Biochemist: The target is Cmr5, a bacterial protein associated with the CRISPR type III-B/RAMP module.

Its sequence is MFCPLQPREPVVNAKSPPKQTWEQQRAKHAWDTVSKLTGDKERKEFGTQAKKLPVRILTSGLGPSLAFLRAKKYAPELSKALNDWIKECAWAKRATETSGADADLMQKIIHGDAEFLRLATDECMAYLQWLVRFAEAADLVDTE

The starting design, a 63-residue minibinder, is GDDDDDDDDDEARMRRENWKKSKIIELMQQFQEQAGRLDEDDEEEFSRLARIYSEKIRAVKNA

This is the structural model for those sequences.
């Protein structure tokens, strides 16, 4: 019943690119994502895959790692969360307008340049740290 | 209608880039199909497939 994880005041400016604003917005988005998980199977799959994904990204790259999640159909809310969060980033919105497509994250990685891949990888890694922390706090990840 | 004959080189370049984008989509779809057949614990084969397809996609982007 006692859940002191909520911040006292929400961060107000989501469109600005300052690092401090991004980190606070990133953490809030990650918490909202974990808090929306309702099914026991869905929650367990989300936690397991969120813990595995950073290692796969580091060893095999962001694109193949997301393609693997899609191929296995594991934790669809994880893939959706990454896609939705990247769409909130100002640099990703400019790339979407330039591309002229409402492409998801994998499409943007496939068609984007090396700078987009670097930014998306760094951002996904930072966002995943929050997802894993919150999934562990919500007992979604089997630690043992 | 009216035509711009000076656009032939640009049109050919755009067609080649569109072909590259289509080929990259096809390669990623092939990766997804093969990766979908793997056991989830087969990390060695996943890494091998990911490397192979990442190299193929990079080659298409640089061609």

How does it sit on the target?

Structural biologist: It has no dependable placement. All the structures and binding changes we discuss come from computation, with no measurement to confirm them. Each design makes substitutions in the best binder so far, which we call the reference.

Biochemist: What would you expect F31V, Q32N, L38Q and F46M together to do to binding?

Structural biologist: Probably weaken it, according to the prediction, so the start remains the reference. Binder positions 31 and 32 lie in helix 1, 38 in the loop and 46 in helix 2. Two aromatic rings go and a leucine turns polar, but neither design is placed reliably enough for contacts to explain the result.

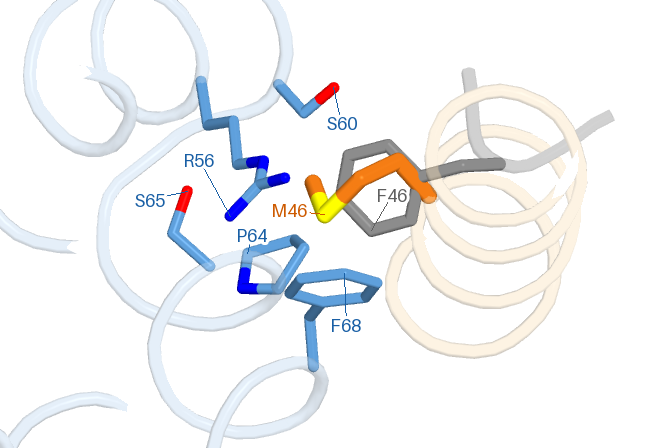
F46M, with the old side chain gray, the new one orange, and target R56, S60, P64, S65 and F68 blue. Here and below, any dashes link polar atoms that lie close in one sampled model; the text goes by what most predictions agree on, which may be fewer bonds.

Biochemist: Rate S54N: helps, hurts or neutral?

Structural biologist: It is predicted to help, and becomes the reference. The binder now takes a definite position, with N54 in helix 2 hydrogen bonding to the backbone of target S60. Asparagine reaches farther than serine, which may make that bond possible.

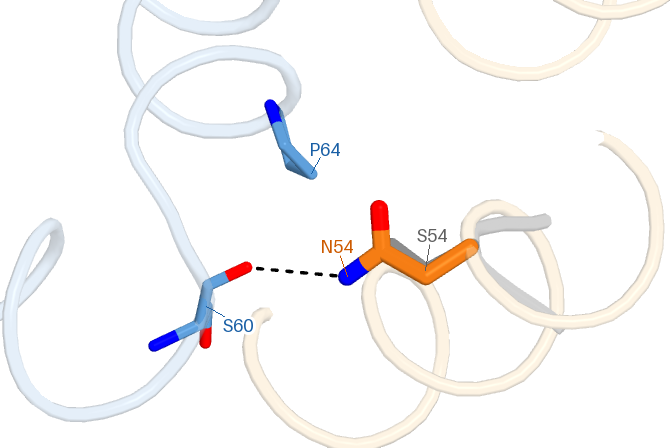
S54N beside target S60 and P64.

Biochemist: How does E40D compare with the reference in affinity?

Structural biologist: It matches closely in the prediction, so E40 stays. This loop glutamate hydrogen bonds to target Q49, forms a salt bridge with K52 and rests against Y74. The shorter aspartate instead pairs with target K72 and hydrogen bonds to Y74, apparently an even trade.

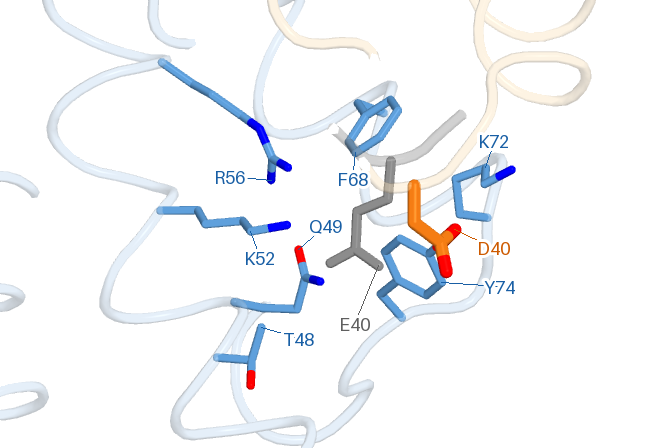
E40D among target Q49, K52, K72 and Y74.

Biochemist: What's the verdict on L38V?

Structural biologist: Favourable: predicted binding improves, and V38 is kept. Both loop residues make a backbone hydrogen bond with target K72, but valine also lies against target F68. That added nonpolar contact may account for the gain.

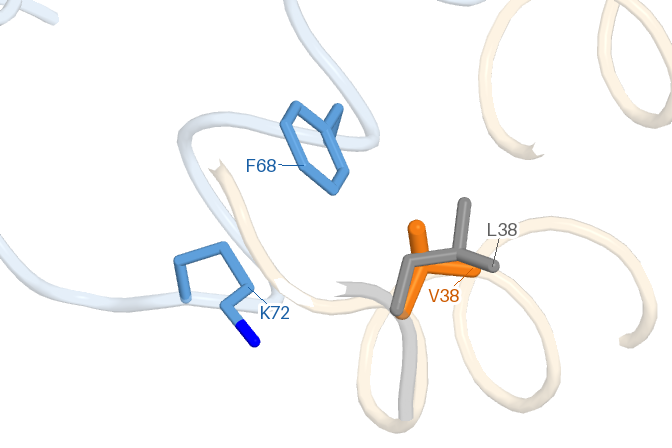
L38V with target F68 and K72.

Biochemist: Does Q32L weaken the interaction?

Structural biologist: Yes, the modelled interaction weakens greatly, so Q32 stays. Glutamine touches target A67, while leucine also reaches R70 and M106, and binder A50 gains contact with target S60. The contacts don't explain the loss, a reminder that touching more of the target is no guarantee of improvement.

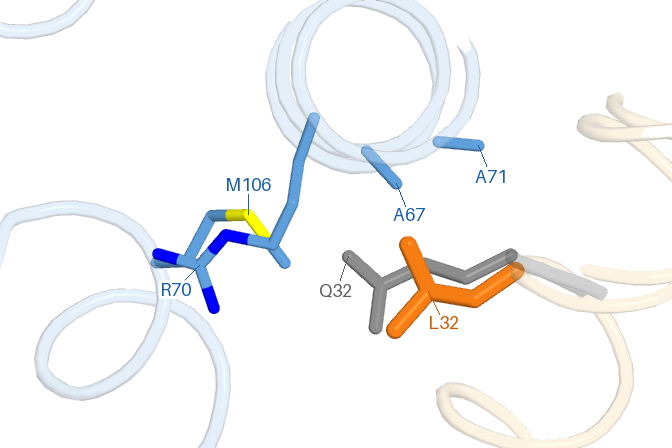
Q32L near target A67, R70, A71 and M106.

Biochemist: What do you expect from A50F, if anything?

Structural biologist: I expect much weaker binding, and it is dropped. A50 in helix 2 sits against target P64, whereas with phenylalanine the binder has no clear placement. The space there is probably too tight for a ring.

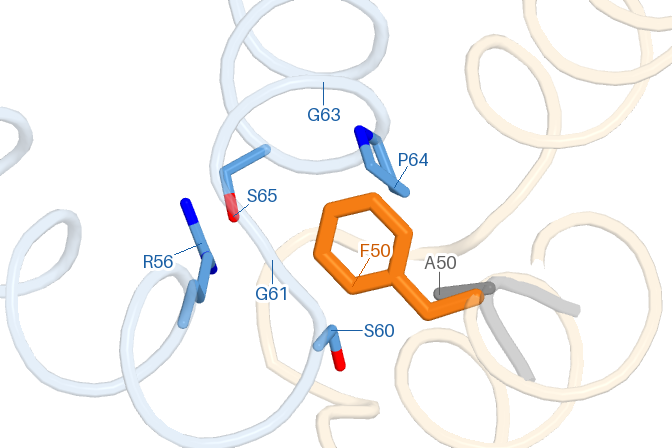
A50F laid onto the earlier design's pose, near target R56, S60, P64 and S65.

Biochemist: Does F31W help, hurt or make no difference?

Structural biologist: It hurts predicted binding badly, so F31 remains. The phenylalanine lies against target P64 and A67, and tryptophan leaves the binder's position uncertain. Being aromatic seems insufficient, perhaps because the larger indole cannot fit the same patch.

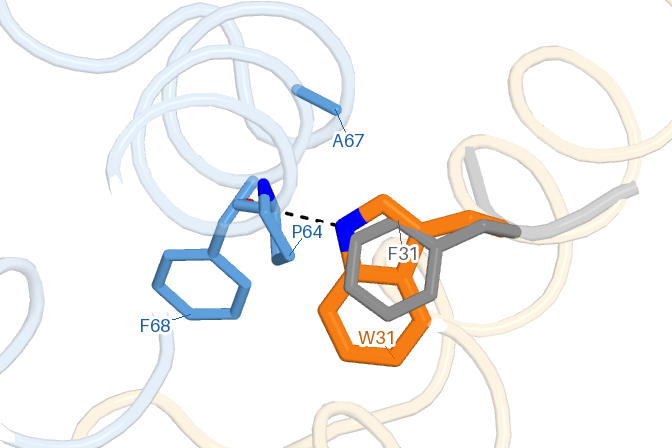
F31W with target P64, A67 and F68.

Biochemist: How does a design with I24M, I25M, E40I and F46L compare?

Structural biologist: Its computed affinity falls far short of the reference, which stands. Beforehand, binder I24 touches target I110, and I25 grazes I110 and H111. Binder E40 bonds to target Q49, K52 and R56, though near the like-charged E45, while binder F46 covers target R56, S60, P64 and F68. The variant cannot be placed reliably. Losing the acid or the ring could matter, but the effects are not separable.

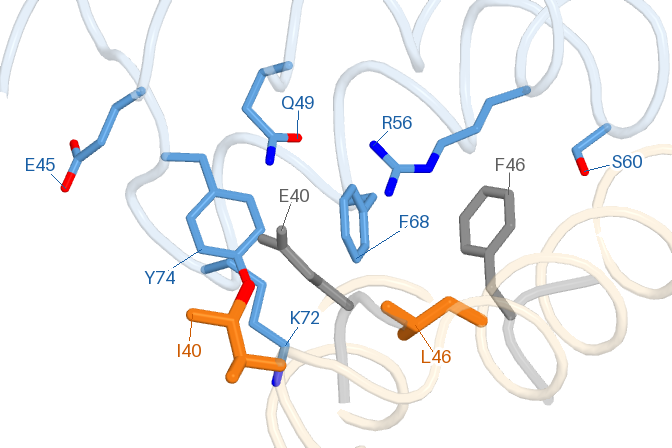
E40I and F46L among target E45, Q49, R56, S60, F68 and Y74.

Biochemist: And the verdict on I24V?

Structural biologist: Favourable, with stronger predicted binding, so it joins the reference. In helix 1, isoleucine presses on target I110, while the smaller valine only brushes I110 and H111. Meanwhile binder K61 gains a hydrogen bond to the backbone of target I109. Trimming one helix may let the other settle closer.

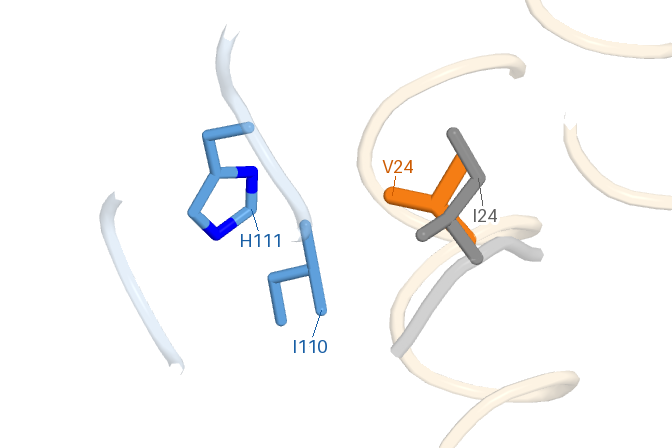
I24V beside target I110 and H111.

Biochemist: Do Q32N, R37H, E43K and S47P weaken the interaction?

Structural biologist: Yes, severely in the prediction, and none is kept. In the reference, binder Q32 touches target A67, R37 has no consistent partner, E43 forms a salt bridge with target R56, and S47 skims target S60. The variant has no settled placement. Lysine could repel that arginine, and proline could disrupt helix 2, but neither effect is isolated.

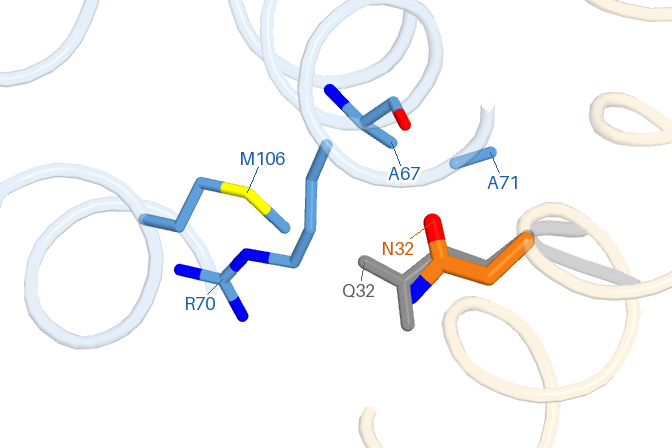
Q32N with target A67, R70, A71 and M106.

Biochemist: What would A35V with A50S do to binding strength?

Structural biologist: The prediction is that they strengthen it, and both carry forward. Position 35 in helix 1 still meets target F68, position 50 still meets target S60 and P64, and binder E40 gains contact with F68. Modestly larger side chains may fill the space better, though neither substitution can take the credit alone.

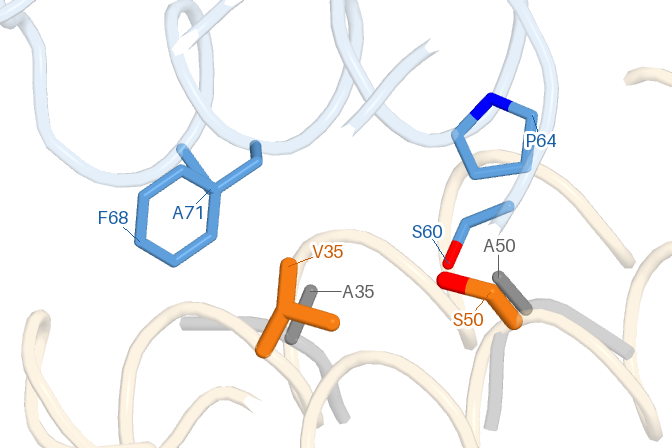
A35V and A50S near target S60, P64, F68 and A71.

Biochemist: How do you rate K21L, M28R, F31I and V35A together?

Structural biologist: They hurt modelled binding greatly and are discarded. In the reference's helix 1, K21 touches target H111; M28 touches A67, M106 and I110; F31 touches P64 and A67; and V35 touches F68. The variant sits differently. Its L21 has no steady partner, while R28 meets target L58 and M125 and pairs with D122. Its I31 meets target V55 and L58, and its A35 meets T59. The new salt bridge apparently cannot repay the loss of the original nonpolar contacts.

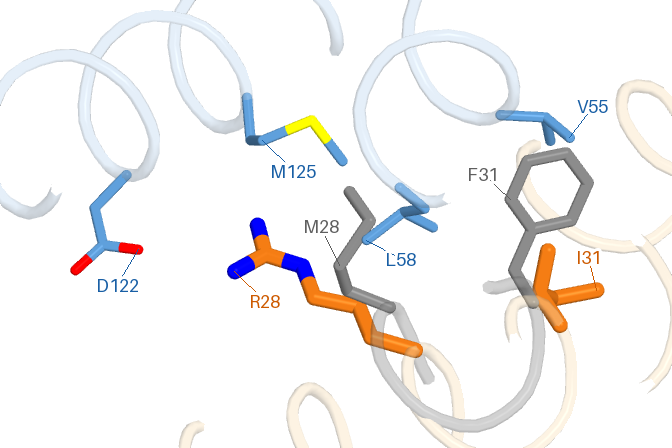
M28R and F31I, with the old binder laid onto the new pose, near target V55, L58, D122 and M125.

Biochemist: How does M28R with F46S compare with the reference?

Structural biologist: It falls far short in predicted affinity, so the reference holds. Binder M28 and F46 each span several target residues, around M106 and F68 respectively, and without them no reliable arrangement emerges. A charge on a nonpolar patch and the removal of a broad ring could both be costly.

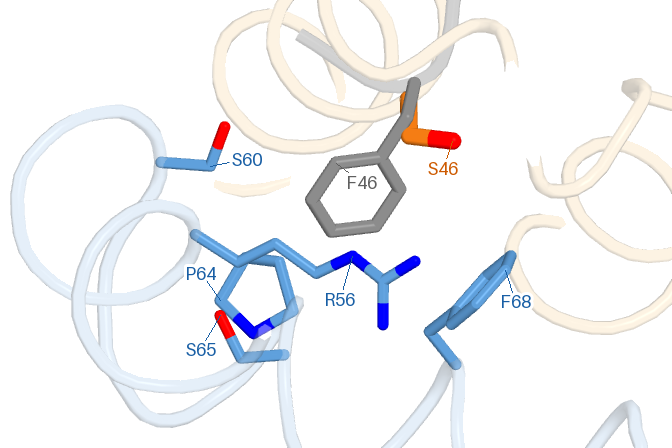
F46S laid onto the earlier design's pose, beside target R56, S60, P64 and F68.

Biochemist: What's your verdict on I25V, D41A, F46R and S50N?

Structural biologist: Unfavourable, with far weaker binding expected, and all are dropped. Binder I25 normally touches target H111, loop residue D41 grazes target K52, and F46 and S50 share target S60 and P64. The variant's placement is unresolved. Arginine at 46 might repel target R56, and asparagine might crowd position 50, but individual blame is uncertain.

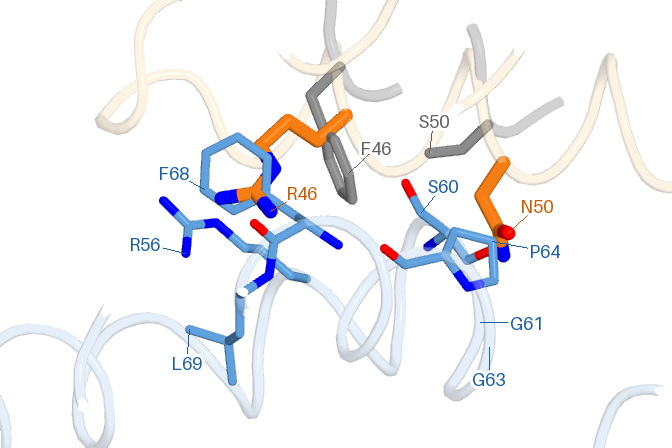
F46R and S50N laid onto the earlier design's pose, near target R56, S60, P64 and F68.

Biochemist: Is the interaction weakened by K21V, M28Q, R37M and N54D?

Structural biologist: Yes, the computed interaction is much weaker, and the reference is unchanged. Binder K21 and M28 had the contacts already described, R37 brushed target K72, and N54 bonded to target S60's backbone and touched P64. The variant finds no dependable position. Glutamine makes position 28 polar, and aspartate lacks asparagine's hydrogen bond donor, so either may contribute.

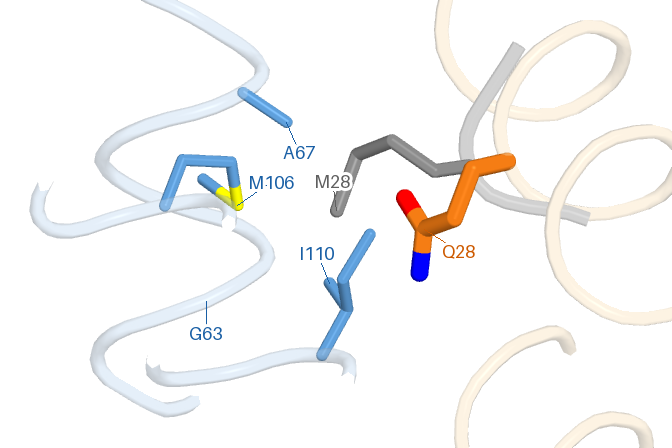
M28Q laid onto the earlier design's pose, with target G63, A67, M106 and I110.

Biochemist: What effect would you expect from K21T, Q32V, V35F and E40L?

Structural biologist: I expect weaker binding, so none is adopted. Position 21 keeps target H111, position 32 moves from target A67 and R70 to A71, and F35 adds target P64 and A67 to its F68 contact. Binder L40 touches target F68, K72 and Y74 and makes a backbone hydrogen bond with R56, but loses glutamate's bonds to Q49, K52 and Y74. Elsewhere, binder V38 gains target F68 and F46 gains S65, while I25 loses H111. The lost polar bonds may outweigh the extra packing.

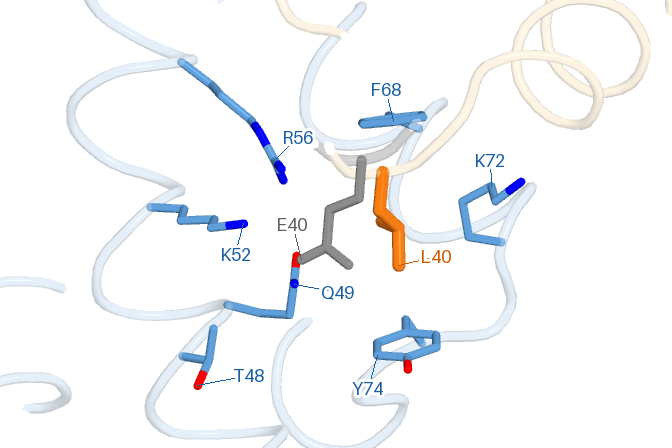
E40L among target Q49, K52, R56, F68, K72 and Y74.

Biochemist: Rate Q32W: helpful, harmful or neutral?

Structural biologist: Very harmful to predicted binding, so it is set aside. Glutamine lies against target A67 and R70, whereas tryptophan meets R70 and A71, and binder E40 loses contact with target F68. The bulky ring may shift the binder, though bulk alone would not explain the leucine result.

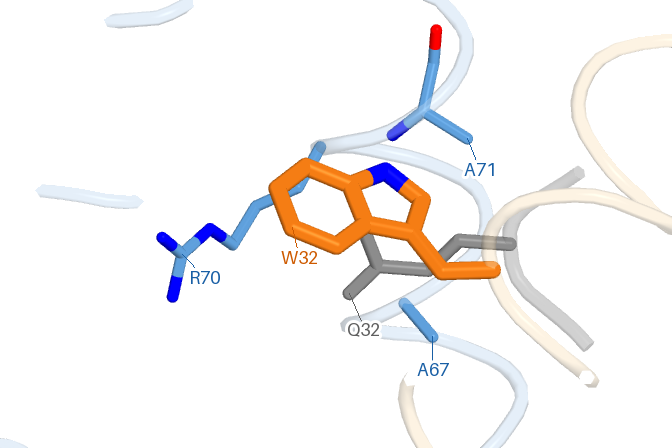
Q32W beside target A67, R70 and A71.

Biochemist: How does the design with K21R, Q32I, G36A and E40D compare?

Structural biologist: It outperforms the reference in predicted affinity and replaces it. Binder R21 keeps target H111, I32 adds target A71 to A67 and R70, and A36 retains the backbone hydrogen bond with target K72. Binder D40 gives up target Q49, K52 and F68 for a salt bridge with K72, keeping Y74. Binder V35 gains target A71 and a backbone bond with K72, and binder K61 now touches target I110. Alanine may steady helix 1, and isoleucine's shape may suit its patch, but the gain belongs to the group. E40D alone was about neutral earlier.

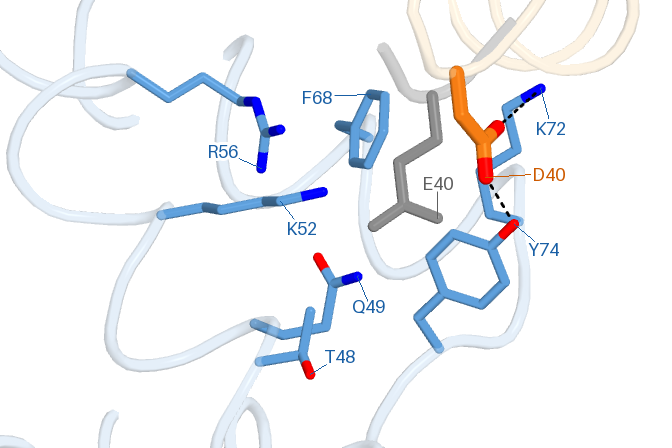
E40D with target Q49, K52, F68, K72 and Y74.

Biochemist: Which design is best overall?

Structural biologist: That one, which is predicted to bind far better than the start and has a confidently modelled interface. It carries K21R, I24V, Q32I, A35V, G36A, L38V, E40D, A50S and S54N.

Its sequence is GDDDDDDDDDEARMRRENWKRSKVIELMQQFIEQVARVDDDDEEEFSRLSRIYNEKIRAVKNA

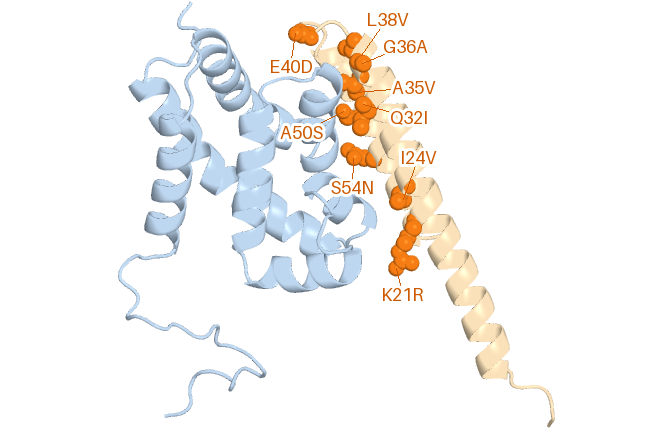
The whole final complex, with the target pale blue, the binder pale orange, and side chains that differ from the start as orange spheres.

Biochemist: So what does this target want from a binder?

Structural biologist: The predictions favor a closely fitted nonpolar face: binder M28 on target M106 and I110, F31 on P64 and A67, V35 on F68 and A71, and F46 across R56, S60, P64 and F68. They prefer compact valines at binder positions 24 and 38 and a small residue at 50. Position 32 is selective, accepting isoleucine in combination but neither leucine nor tryptophan alone.

Around that face they favor polar anchors: binder N54 to the backbone of target S60, binder K61 to the backbone of target I109, I110 and G112, and backbone bonds from binder positions 35, 36 and 38 to target K72. Either acid suits binder position 40, near the target's lysines and Y74.

They argue against larger rings at binder positions 31, 32 and 50. Less certainly, because those substitutions came in groups, they also disfavor a polar or charged residue at 28, replacing F46, removing the acid at 40, and putting proline into helix 2.